Editing an antibody Fv against a Haloechinothrix DUF732 protein

The target is a DUF732 domain-containing protein from Haloechinothrix, and the sequence here may be just one domain of it.

Target sequence: MRKSGLLPVLVLAAAVSACGSDSAQDQWADELAEAGIEVNEGLTFEDMFERAEVYCDFEDKDTVAQLAEQMLSDEQESSLTAPGQDPAEAAEVYADATWEHICGSGE

Starting Fv, heavy chain (HC) and light chain (LC): VH: QVQLQESGPGLVKPSETLSLTCTVSGYSITRVSQWNWIRQPFGKGLEWMGYINFDGNTNFNPSLKNRVTISRDTSKNQFSLKLSSVTAADTAVYYCARFSLQQLINYWGQGTTVTVSS VL: DIQMTQSPSSLSASVGDRVTITCRASQDIKRHVNWYQQKPGKAPKLLIYYAKFLDSGVPSRFSGSGSGTDYTFTISSLQPEDIATYFCQQFSLYSSTFGGGTKLEIK

Folding the sequences together gives this model.
């Protein structure tokens, strides 16, 4: 009669606590990373989050997406890249995240 | 690497049009950036004159009373300044500059001196 | 039309001193401020953008702060190579305005 130890239900309780690090910065960075956006050597998503505030001057999100597409395609700017991704799709994610988490509601 | 170089006449007669060209290398002027002209009278401060945007739209310093035109030639990767009806007050060093919001990379040309004299 | 009033227009200080330069905007400019260093015969060099961020390679003795209409540029410990003229610049999507400049000399 064999007792099975085959029930190692690892309950790594998603201690994804609701009170975890769900700051606007963390949500922004997570969304970008999920889209395959990477930060240049020597920089962090924190650095880029603070710098992205300048995009809130634009009249609409579509303009931000257009600028982001050129940025993500431009190796000479090299702050953010989207290796292996469609730059236009990655730029839409960037613009959405920036508008939602940095430029604030009501936009 | 991005480089900007101003060119044009160093001497312009009063009432004529000052015309300068900025040649950009290492980066296309149709990519995201504002392509600016800034001037500095000797021993004085900087005055923003205007820009042409990556999409071809322009904005100018209102204090120049519509004397400024900025244009581009994308086939030569150049943008240009015209300042009409010049006087001695327009004598300055003229800079072209690229301003990018992302890295805030500020690429400036070396500057070119323009003297307005009879 | 936004005006930038920079003060002082000139300043003498000793090596090791803390130096403070201010710019006041005629209206709220939402930290859309850059600070430049200009040495004789050269184009301005960006030091600080968006009121507080150091440009790449800029020494940490330089800093910026402010909000609304009042902005401050600080050199925490003045060095001999910091002799220059310093300018603030308000920027926006549509226009730009420079402050009048501050000529910094070493005693």
């Amino acid at each position: 009669m064999r007792k099975s130890g085959l029930l190692p239900v690892l309950v790594l309780a998603a201690a994804v606590s609701a009170c975890g690090s769900d700051s606007a910065q963390d949500q922004w960075a997570d969304e970008l990373a999920e889209a395959g956006i990477e930060v240049n050597e020597g920089l962090t998503f924190e650095d880029m989050f603070e710098r992205a505030e300048v995009y809130c001057d634009f009249e609409d999100k579509d303009t931000v997406a257009q600028l982001a597409e050129q940025m993500l395609s431009d190796e000479q700017e090299s702050s953010l890249t989207a290796p292996g991704q469609d730059p236009a799709e990655a730029a839409e994610v960037y613009a959405d995240a920036t508008w939602e988490h940095i430029c604030g509601s009501g936009e | 690497q991005v480089q900007l170089q101003e060119s044009g006449p160093g001497l312009v007669k009063p009432s004529e049009t000052l015309s300068l060209t900025c040649t950009v290398s290492g980066y296309s002027i149709t990519r995201v950036s504002q392509w600016n002209w800034i001037r500095q009278p000797f021993g004085k401060g900087l005055e923003w004159m205007g820009y042409i945007n990556f999409d071809g739209n322009t904005n100018f310093n209102p204090s120049l009373k519509n004397r400024v035109t900025i244009s581009r030639d994308t086939s030569k990767n150049q943008f240009s300044l015209k300042l009409s009806s010049v006087t001695a007050a327009d004598t300055a060093v003229y800079y072209c500059a690229r301003f990018s919001l992302q890295q805030l990379i500020n690429y400036w040309g070396q500057g070119t001196t323009v003297t307005v004299s009879s | 039309d936004i005006q930038m009033t920079q003060s002082p227009s000139s300043l003498s200080a000793s090596v090791g001193d803390r130096v403070t330069i201010t710019c006041r905007a005629s209206q709220d400019i939402k930290r859309h401020v850059n600070w430049y260093q200009q040495k004789p015969g050269k184009a301005p060099k960006l030091l600080i953008y968006y009121a507080k961020f150091l440009d790449s390679g800029v020494p940490s003795r330089f800093s910026g702060s402010g909000s609304g209409t009042d902005y401050t540029f600080t050199i925490s410990s003045l060095q001999p190579e910091d002799i220059a003229t310093y300018f603030c610049q308000q920027f926006s999507l549509y226009s730009s305005t420079f402050g009048g400049g501050t000529k910094l000399e070493i005693k």

The site lies between target Glu50 and Ser78, across helices and loops, and mixes many acidic residues with polar and hydrophobic ones. Binder residues carry an HC or LC label, and numbering is sequential along each chain, not an antibody scheme. All structures and outcomes here are model predictions, not experimental results. Each mutant is made from, and compared with, the best design so far, which I call the incumbent.

The first mutant is LC Arg31Asp in CDR-L1. The starting Fv cannot be placed reliably on the target, so the arginine has no assignable partners. The mutant's predicted binding underperforms the incumbent's. Its placement is also uncertain, but swapping a positive charge for a negative one plausibly suits this acidic site poorly.

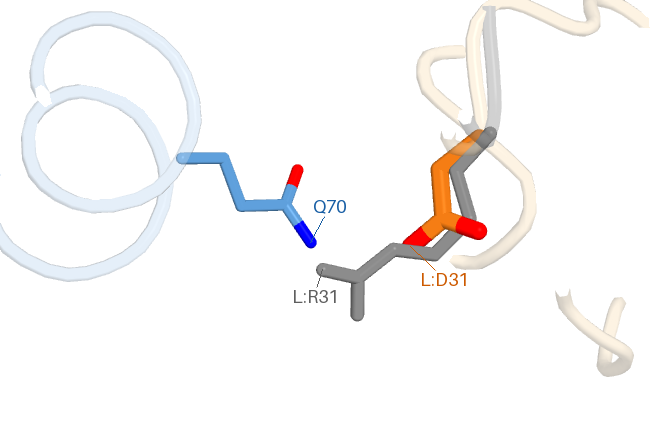
LC Arg31Asp near target Gln70, with the old binder overlaid on the new pose, the old side chain gray, the new one orange and target residues blue. Throughout, dashed lines are the polar contacts of just the one model drawn; the text follows the consensus of the predictions, so the two can differ.

HC Arg31Asn replaces a CDR-H1 arginine whose partners are likewise unknown. This mutant is expected to bind about as well as the incumbent, and it is not kept. No trustworthy pose emerges, so the most one can infer is that this charge is dispensable at this stage.

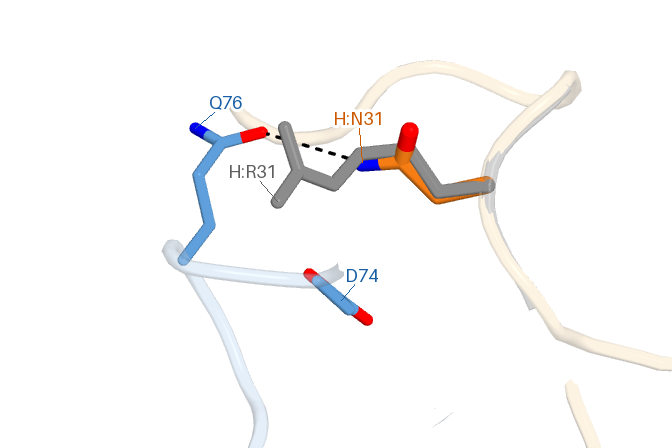
HC Arg31Asn is overlaid beside target Asp74 and Gln76.

HC Ser100Tyr puts a large aromatic in CDR-H3, in place of a serine with no assignable contacts. In the prediction, the edit renders the binder no more or less sticky toward the target. The complex remains ill defined, with no sign that the ring finds anything useful.

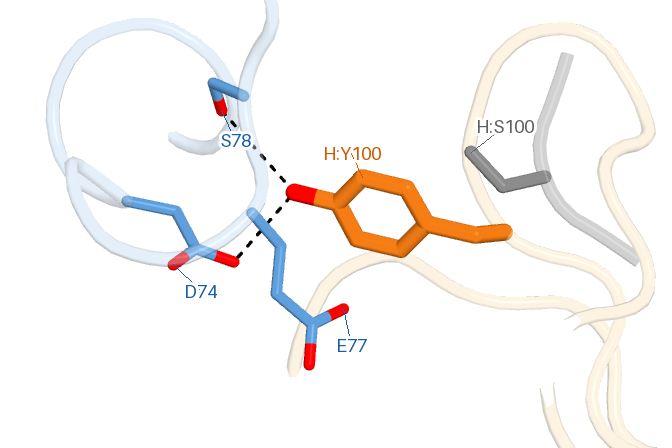
HC Ser100Tyr is shown with target Asp74, Glu77 and Ser78.

HC Thr30Gln trades a short, branched CDR-H1 residue, its partners unresolved, for a longer amide. Computed binding parallels the incumbent's. The docking is still unreliable, and the extra reach and hydrogen-bonding capacity appear to go unused.

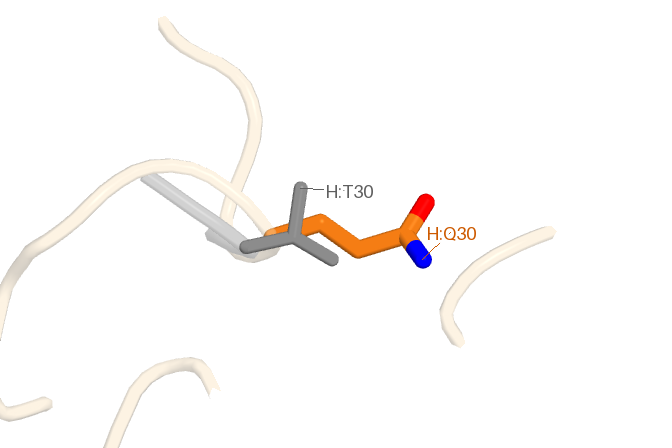
HC Thr30Gln is overlaid, with no target residue near enough to draw.

HC Leu101Asn turns a CDR-H3 leucine, again without defined contacts, into a polar residue of similar size. By prediction, the mutant should bind less tightly than the incumbent. Lost hydrophobic surface is a reasonable guess at the cause, though neither version has a pose firm enough to check it.

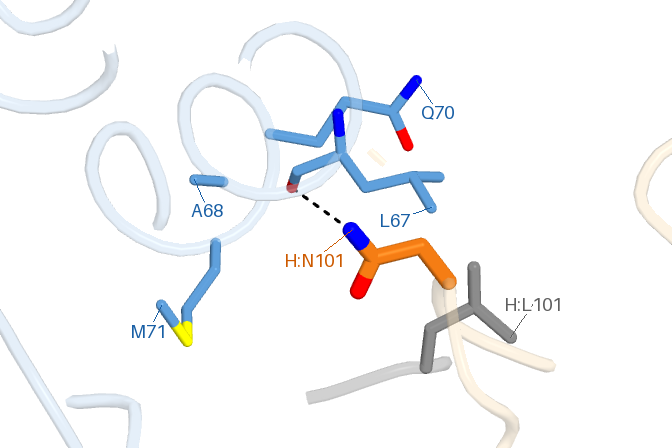
HC Leu101Asn is overlaid among target Leu67, Ala68, Gln70 and Met71.

HC Thr30Tyr returns to the CDR-H1 threonine, still without known partners, and offers an aromatic ring. The edit leaves the modelled binder about as sticky as before, and its placement just as uncertain. Since glutamine and tyrosine are both neutral here, this side chain probably contributes little.

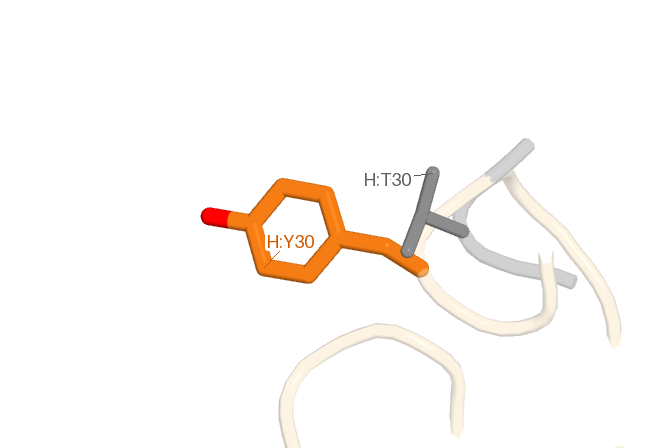
HC Thr30Tyr is shown with no target residue in drawing range.

HC Tyr27Arg exchanges a CDR-H1 aromatic, whose contacts cannot yet be read, for a flexible cation. Predicted binding falls short of the incumbent's. There is no dependable structure to explain it, but the ring may supply something that positive charge cannot, even against an acidic target.

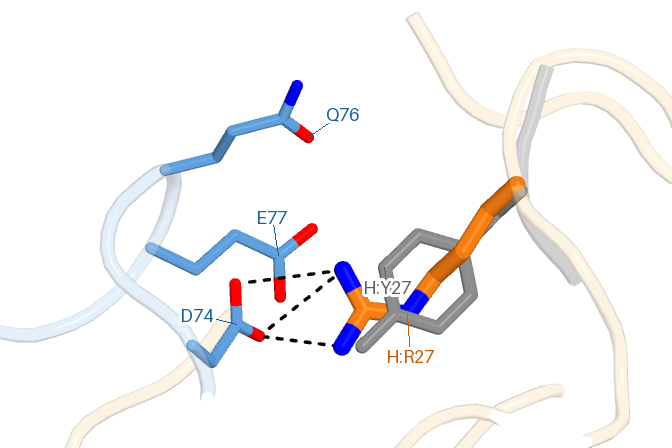
HC Tyr27Arg is overlaid next to target Asp74, Gln76 and Glu77.

LC Tyr50Arg makes the same exchange in CDR-L2, at another tyrosine with undetermined partners. This mutant is expected to bind less tightly than the incumbent, which is still the starting Fv. The pose stays unresolved, so it is only an inference that a flat, rigid ring serves better here too.

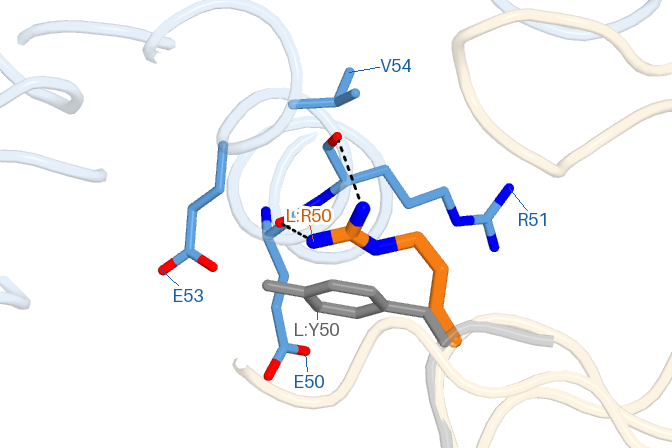
LC Tyr50Arg is overlaid with target Glu50, Arg51, Glu53 and Val54.

LC His32Phe replaces a polar CDR-L1 ring, which has no assignable contacts, with a hydrophobic one. In the prediction, this renders the binder stickier toward the target. The Fv now takes a well-defined pose, with LC Phe32 resting against target Asp57 and Phe58. Phenylalanine probably makes a better neighbour for the target's aromatic ring and costs less to pull out of water than histidine. This mutant becomes the incumbent.

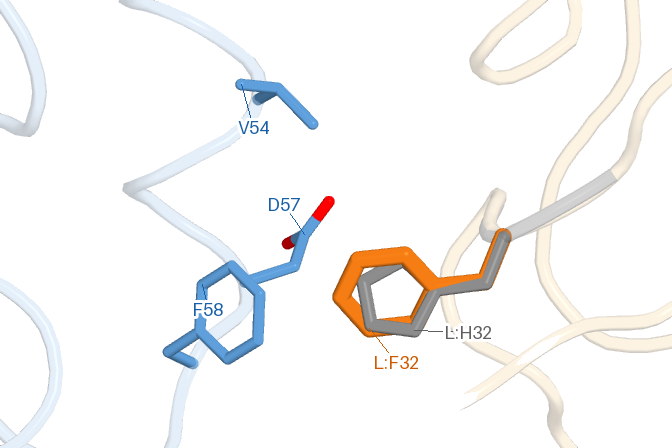
LC His32Phe is overlaid beside target Val54, Asp57 and Phe58.

HC Ser33Gly removes a CDR-H1 side chain that makes no consistent contact with the target. The mutant's computed binding underperforms the incumbent's, and the pose becomes uncertain again. Direct contacts do not explain this, though glycine's backbone freedom may loosen the loop.

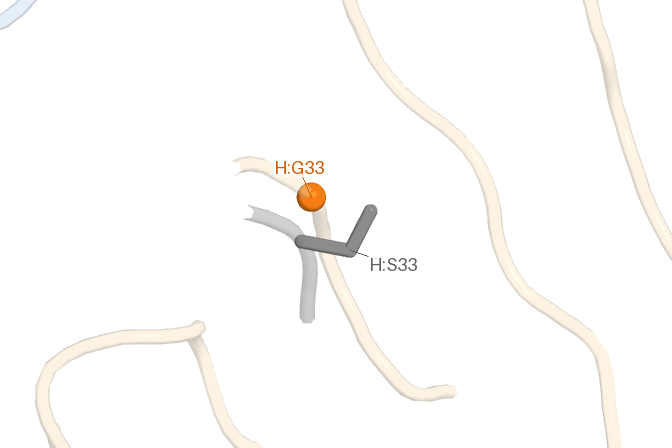
HC Ser33Gly is shown with no target residue close enough to include.

HC Gln102Leu alters a CDR-H3 glutamine that lies against target Leu67 and Gln70 and hydrogen bonds to the latter. The mutant is predicted to bind less tightly than the incumbent. It no longer docks convincingly. Leucine offers nonpolar surface but no side-chain hydrogen bonds, which suggests that the amide matters.

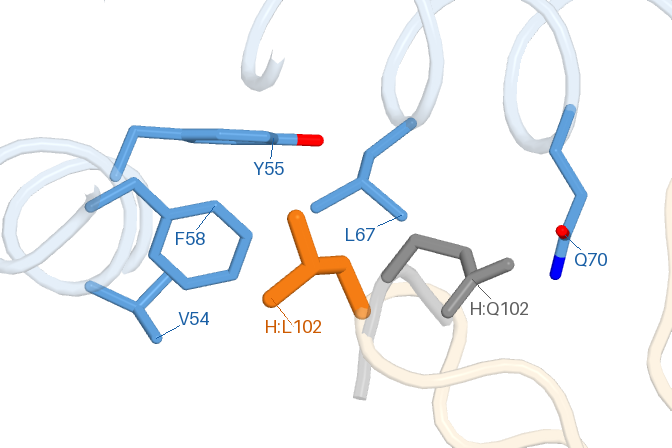
HC Gln102Leu is shown among target Val54, Tyr55, Phe58, Leu67 and Gln70.

LC Phe53Lys changes a CDR-L2 ring that touches target Glu50 and Glu53. The modelled binder comes out no more or less sticky. The lysine lies along target Glu53 and forms a salt bridge with it, while LC Tyr50 gains a hydrogen bond to that glutamate's backbone. These gains seem to offset the ring's lost contact with target Glu50, and the incumbent keeps its phenylalanine.

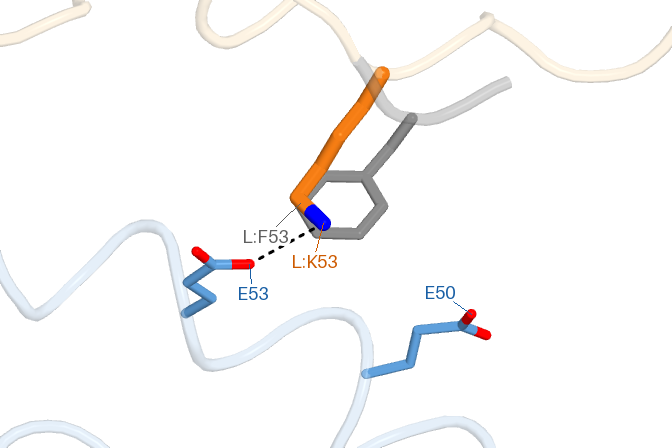
LC Phe53Lys is shown with target Glu50 and Glu53.

HC Gln102Phe tries an aromatic in place of the glutamine that contacts target Leu67 and hydrogen bonds to target Gln70. Predicted binding trails the incumbent's, and no reliable pose remains. With both leucine and phenylalanine faring worse, the missing polar group is a simpler explanation than ring bulk alone.

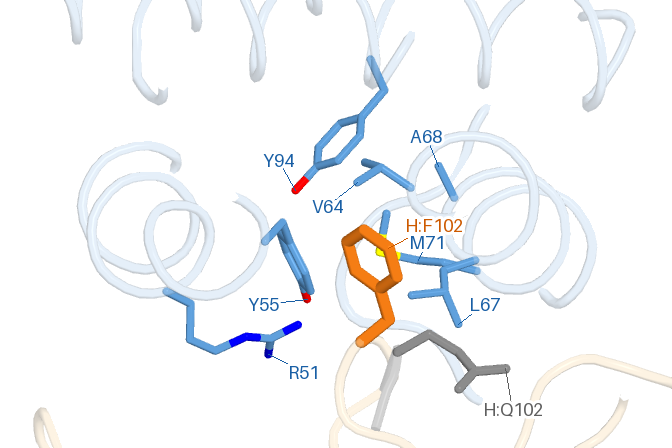
HC Gln102Phe is shown with target residues including Arg51, Tyr55, Leu67 and Met71.

HC Leu104Phe enlarges a CDR-H3 residue that leans on target Arg51. This mutant is expected to bind far more tightly than the incumbent. The ring keeps that contact and also reaches target Val54, while HC Tyr27 now meets target Gln76. An aromatic face suits both arginine and valine, so it likely covers this patch more fully than leucine does. The edit is carried forward alongside LC His32Phe.

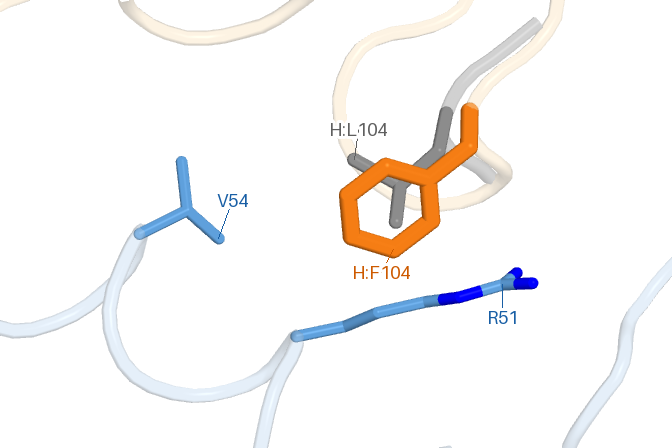
HC Leu104Phe is shown with target Arg51 and Val54.

LC Phe91Glu puts an acid in CDR-L3, replacing a ring with no persistent target contact. The edit renders the binder stickier in the prediction. The glutamate has no steady target partner either, but the heavy chain's contacts shift. HC Arg31 gains a hydrogen bond to target Gln76, the HC Gln102 backbone gains one to target Tyr55, and contact with target Met71 passes from HC Gln102 to HC Gln103. The benefit looks indirect, perhaps arising from how the loops settle together. This mutant is the new incumbent.

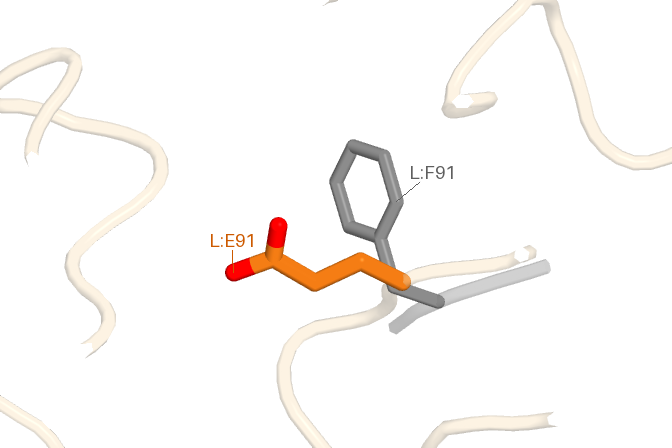
LC Phe91Glu is shown with no target residue near enough to draw.

HC Ser33Gly is tried on this newer background, where the serine still has no regular target partner. Computed binding again underperforms the incumbent's. The pose survives, and glycine makes no steady contact itself. HC Arg98 stops lying against target Glu77, and hydrogen bonds are lost from the HC Gln102 backbone to target Tyr55 and from HC Gln103 to target Asp74. New contacts form (HC Val32 with target Asp74, HC Gln102 with the target Leu67 backbone, LC Phe32 with target Val54) but apparently do not compensate. The serine may help hold the surrounding loops in shape.

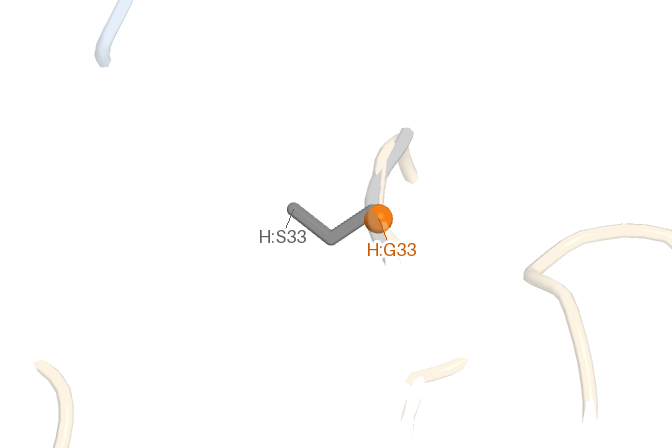
HC Ser33Gly is shown on this background, with no target residue in drawing range.

LC Lys30Arg swaps one cation for another in CDR-L1, where the lysine touches target Asp57. By prediction, the mutant should bind about as well as the incumbent. Arginine keeps the contact and adds a salt bridge to the same aspartate, a gain that may be cancelled by the cost of shedding water and fixing a flexible side chain. The lysine stays.

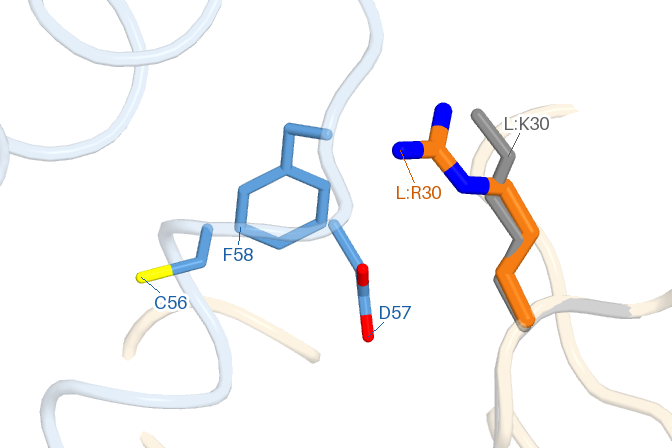
LC Lys30Arg is shown beside target Cys56, Asp57 and Phe58.

LC Phe53Gly removes the CDR-L2 ring, which in the current incumbent covers target Glu50, Arg51 and Val54. The edit leaves the modelled binder far less sticky, and it can no longer be placed with confidence. Since lysine is tolerated here on an earlier background, the likely problem is having no side chain at all, perhaps together with a floppier loop.

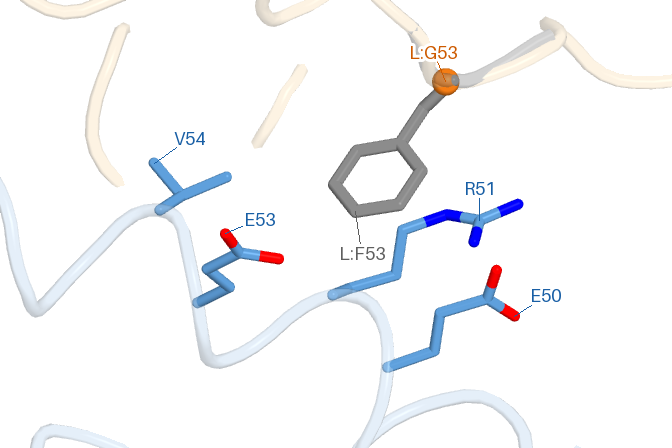
LC Phe53Gly is overlaid on the incumbent's pose with target Glu50, Arg51, Glu53 and Val54.

The best design overall carries HC Leu104Phe and LC His32Phe/Phe91Glu. Its predicted binding is far better than that of the starting Fv, and its interface is modelled with confidence.

Final Fv: VH: QVQLQESGPGLVKPSETLSLTCTVSGYSITRVSQWNWIRQPFGKGLEWMGYINFDGNTNFNPSLKNRVTISRDTSKNQFSLKLSSVTAADTAVYYCARFSLQQFINYWGQGTTVTVSS VL: DIQMTQSPSSLSASVGDRVTITCRASQDIKRFVNWYQQKPGKAPKLLIYYAKFLDSGVPSRFSGSGSGTDYTFTISSLQPEDIATYFCQQESLYSSTFGGGTKLEIK

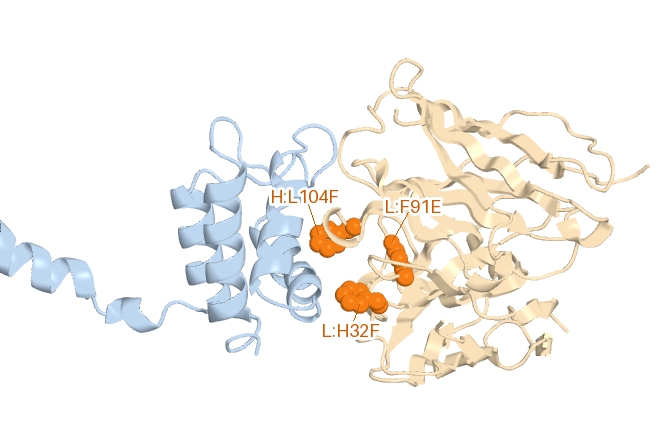
The whole final complex has the target in pale blue, the binder in pale orange, and the side chains from HC Leu104Phe and LC His32Phe/Phe91Glu as orange spheres.

So what does this target want? The predictions favor aromatic cover over target Arg51, Val54 and Phe58, with the clearest support for phenylalanine at HC 104 and LC 32. LC Tyr50 adds a ring against target Val54 and hydrogen bonds to target Asp57 and the Glu53 backbone. LC 53 appears to need a substantial side chain. HC Leu101 and LC Leu93 also meet target Phe58 in the final model, which fits the poorer showing of asparagine at HC 101.

Around that patch, the predictions favor well-placed polar groups. The HC Gln102 amide hydrogen bonds to target Gln70, and HC Gln103 to target Asp74 and Ser78, while HC Tyr27 lies along target Asp74, Gln76 and Glu77. LC Arg31 forms salt bridges with target Glu53 and Asp57, a likely reason that aspartate is disfavored there. HC Arg98 pairs with target Glu77 and LC Lys52 with target Glu53, though no mutant tests either. Away from direct contact, serine at HC 33 and glutamate at LC 91 are preferred, presumably for their effect on loop arrangement.

The predictions argue against glycine at HC 33 or LC 53, hydrophobic replacements for HC Gln102, an acid at LC 31, and arginine in place of HC Tyr27 or LC Tyr50. Acidic as the site is, new salt bridges from LC 30 and LC 53 only break even. The computed gains come from fitting rings against its hydrophobic residues and from one indirect edit behind the interface.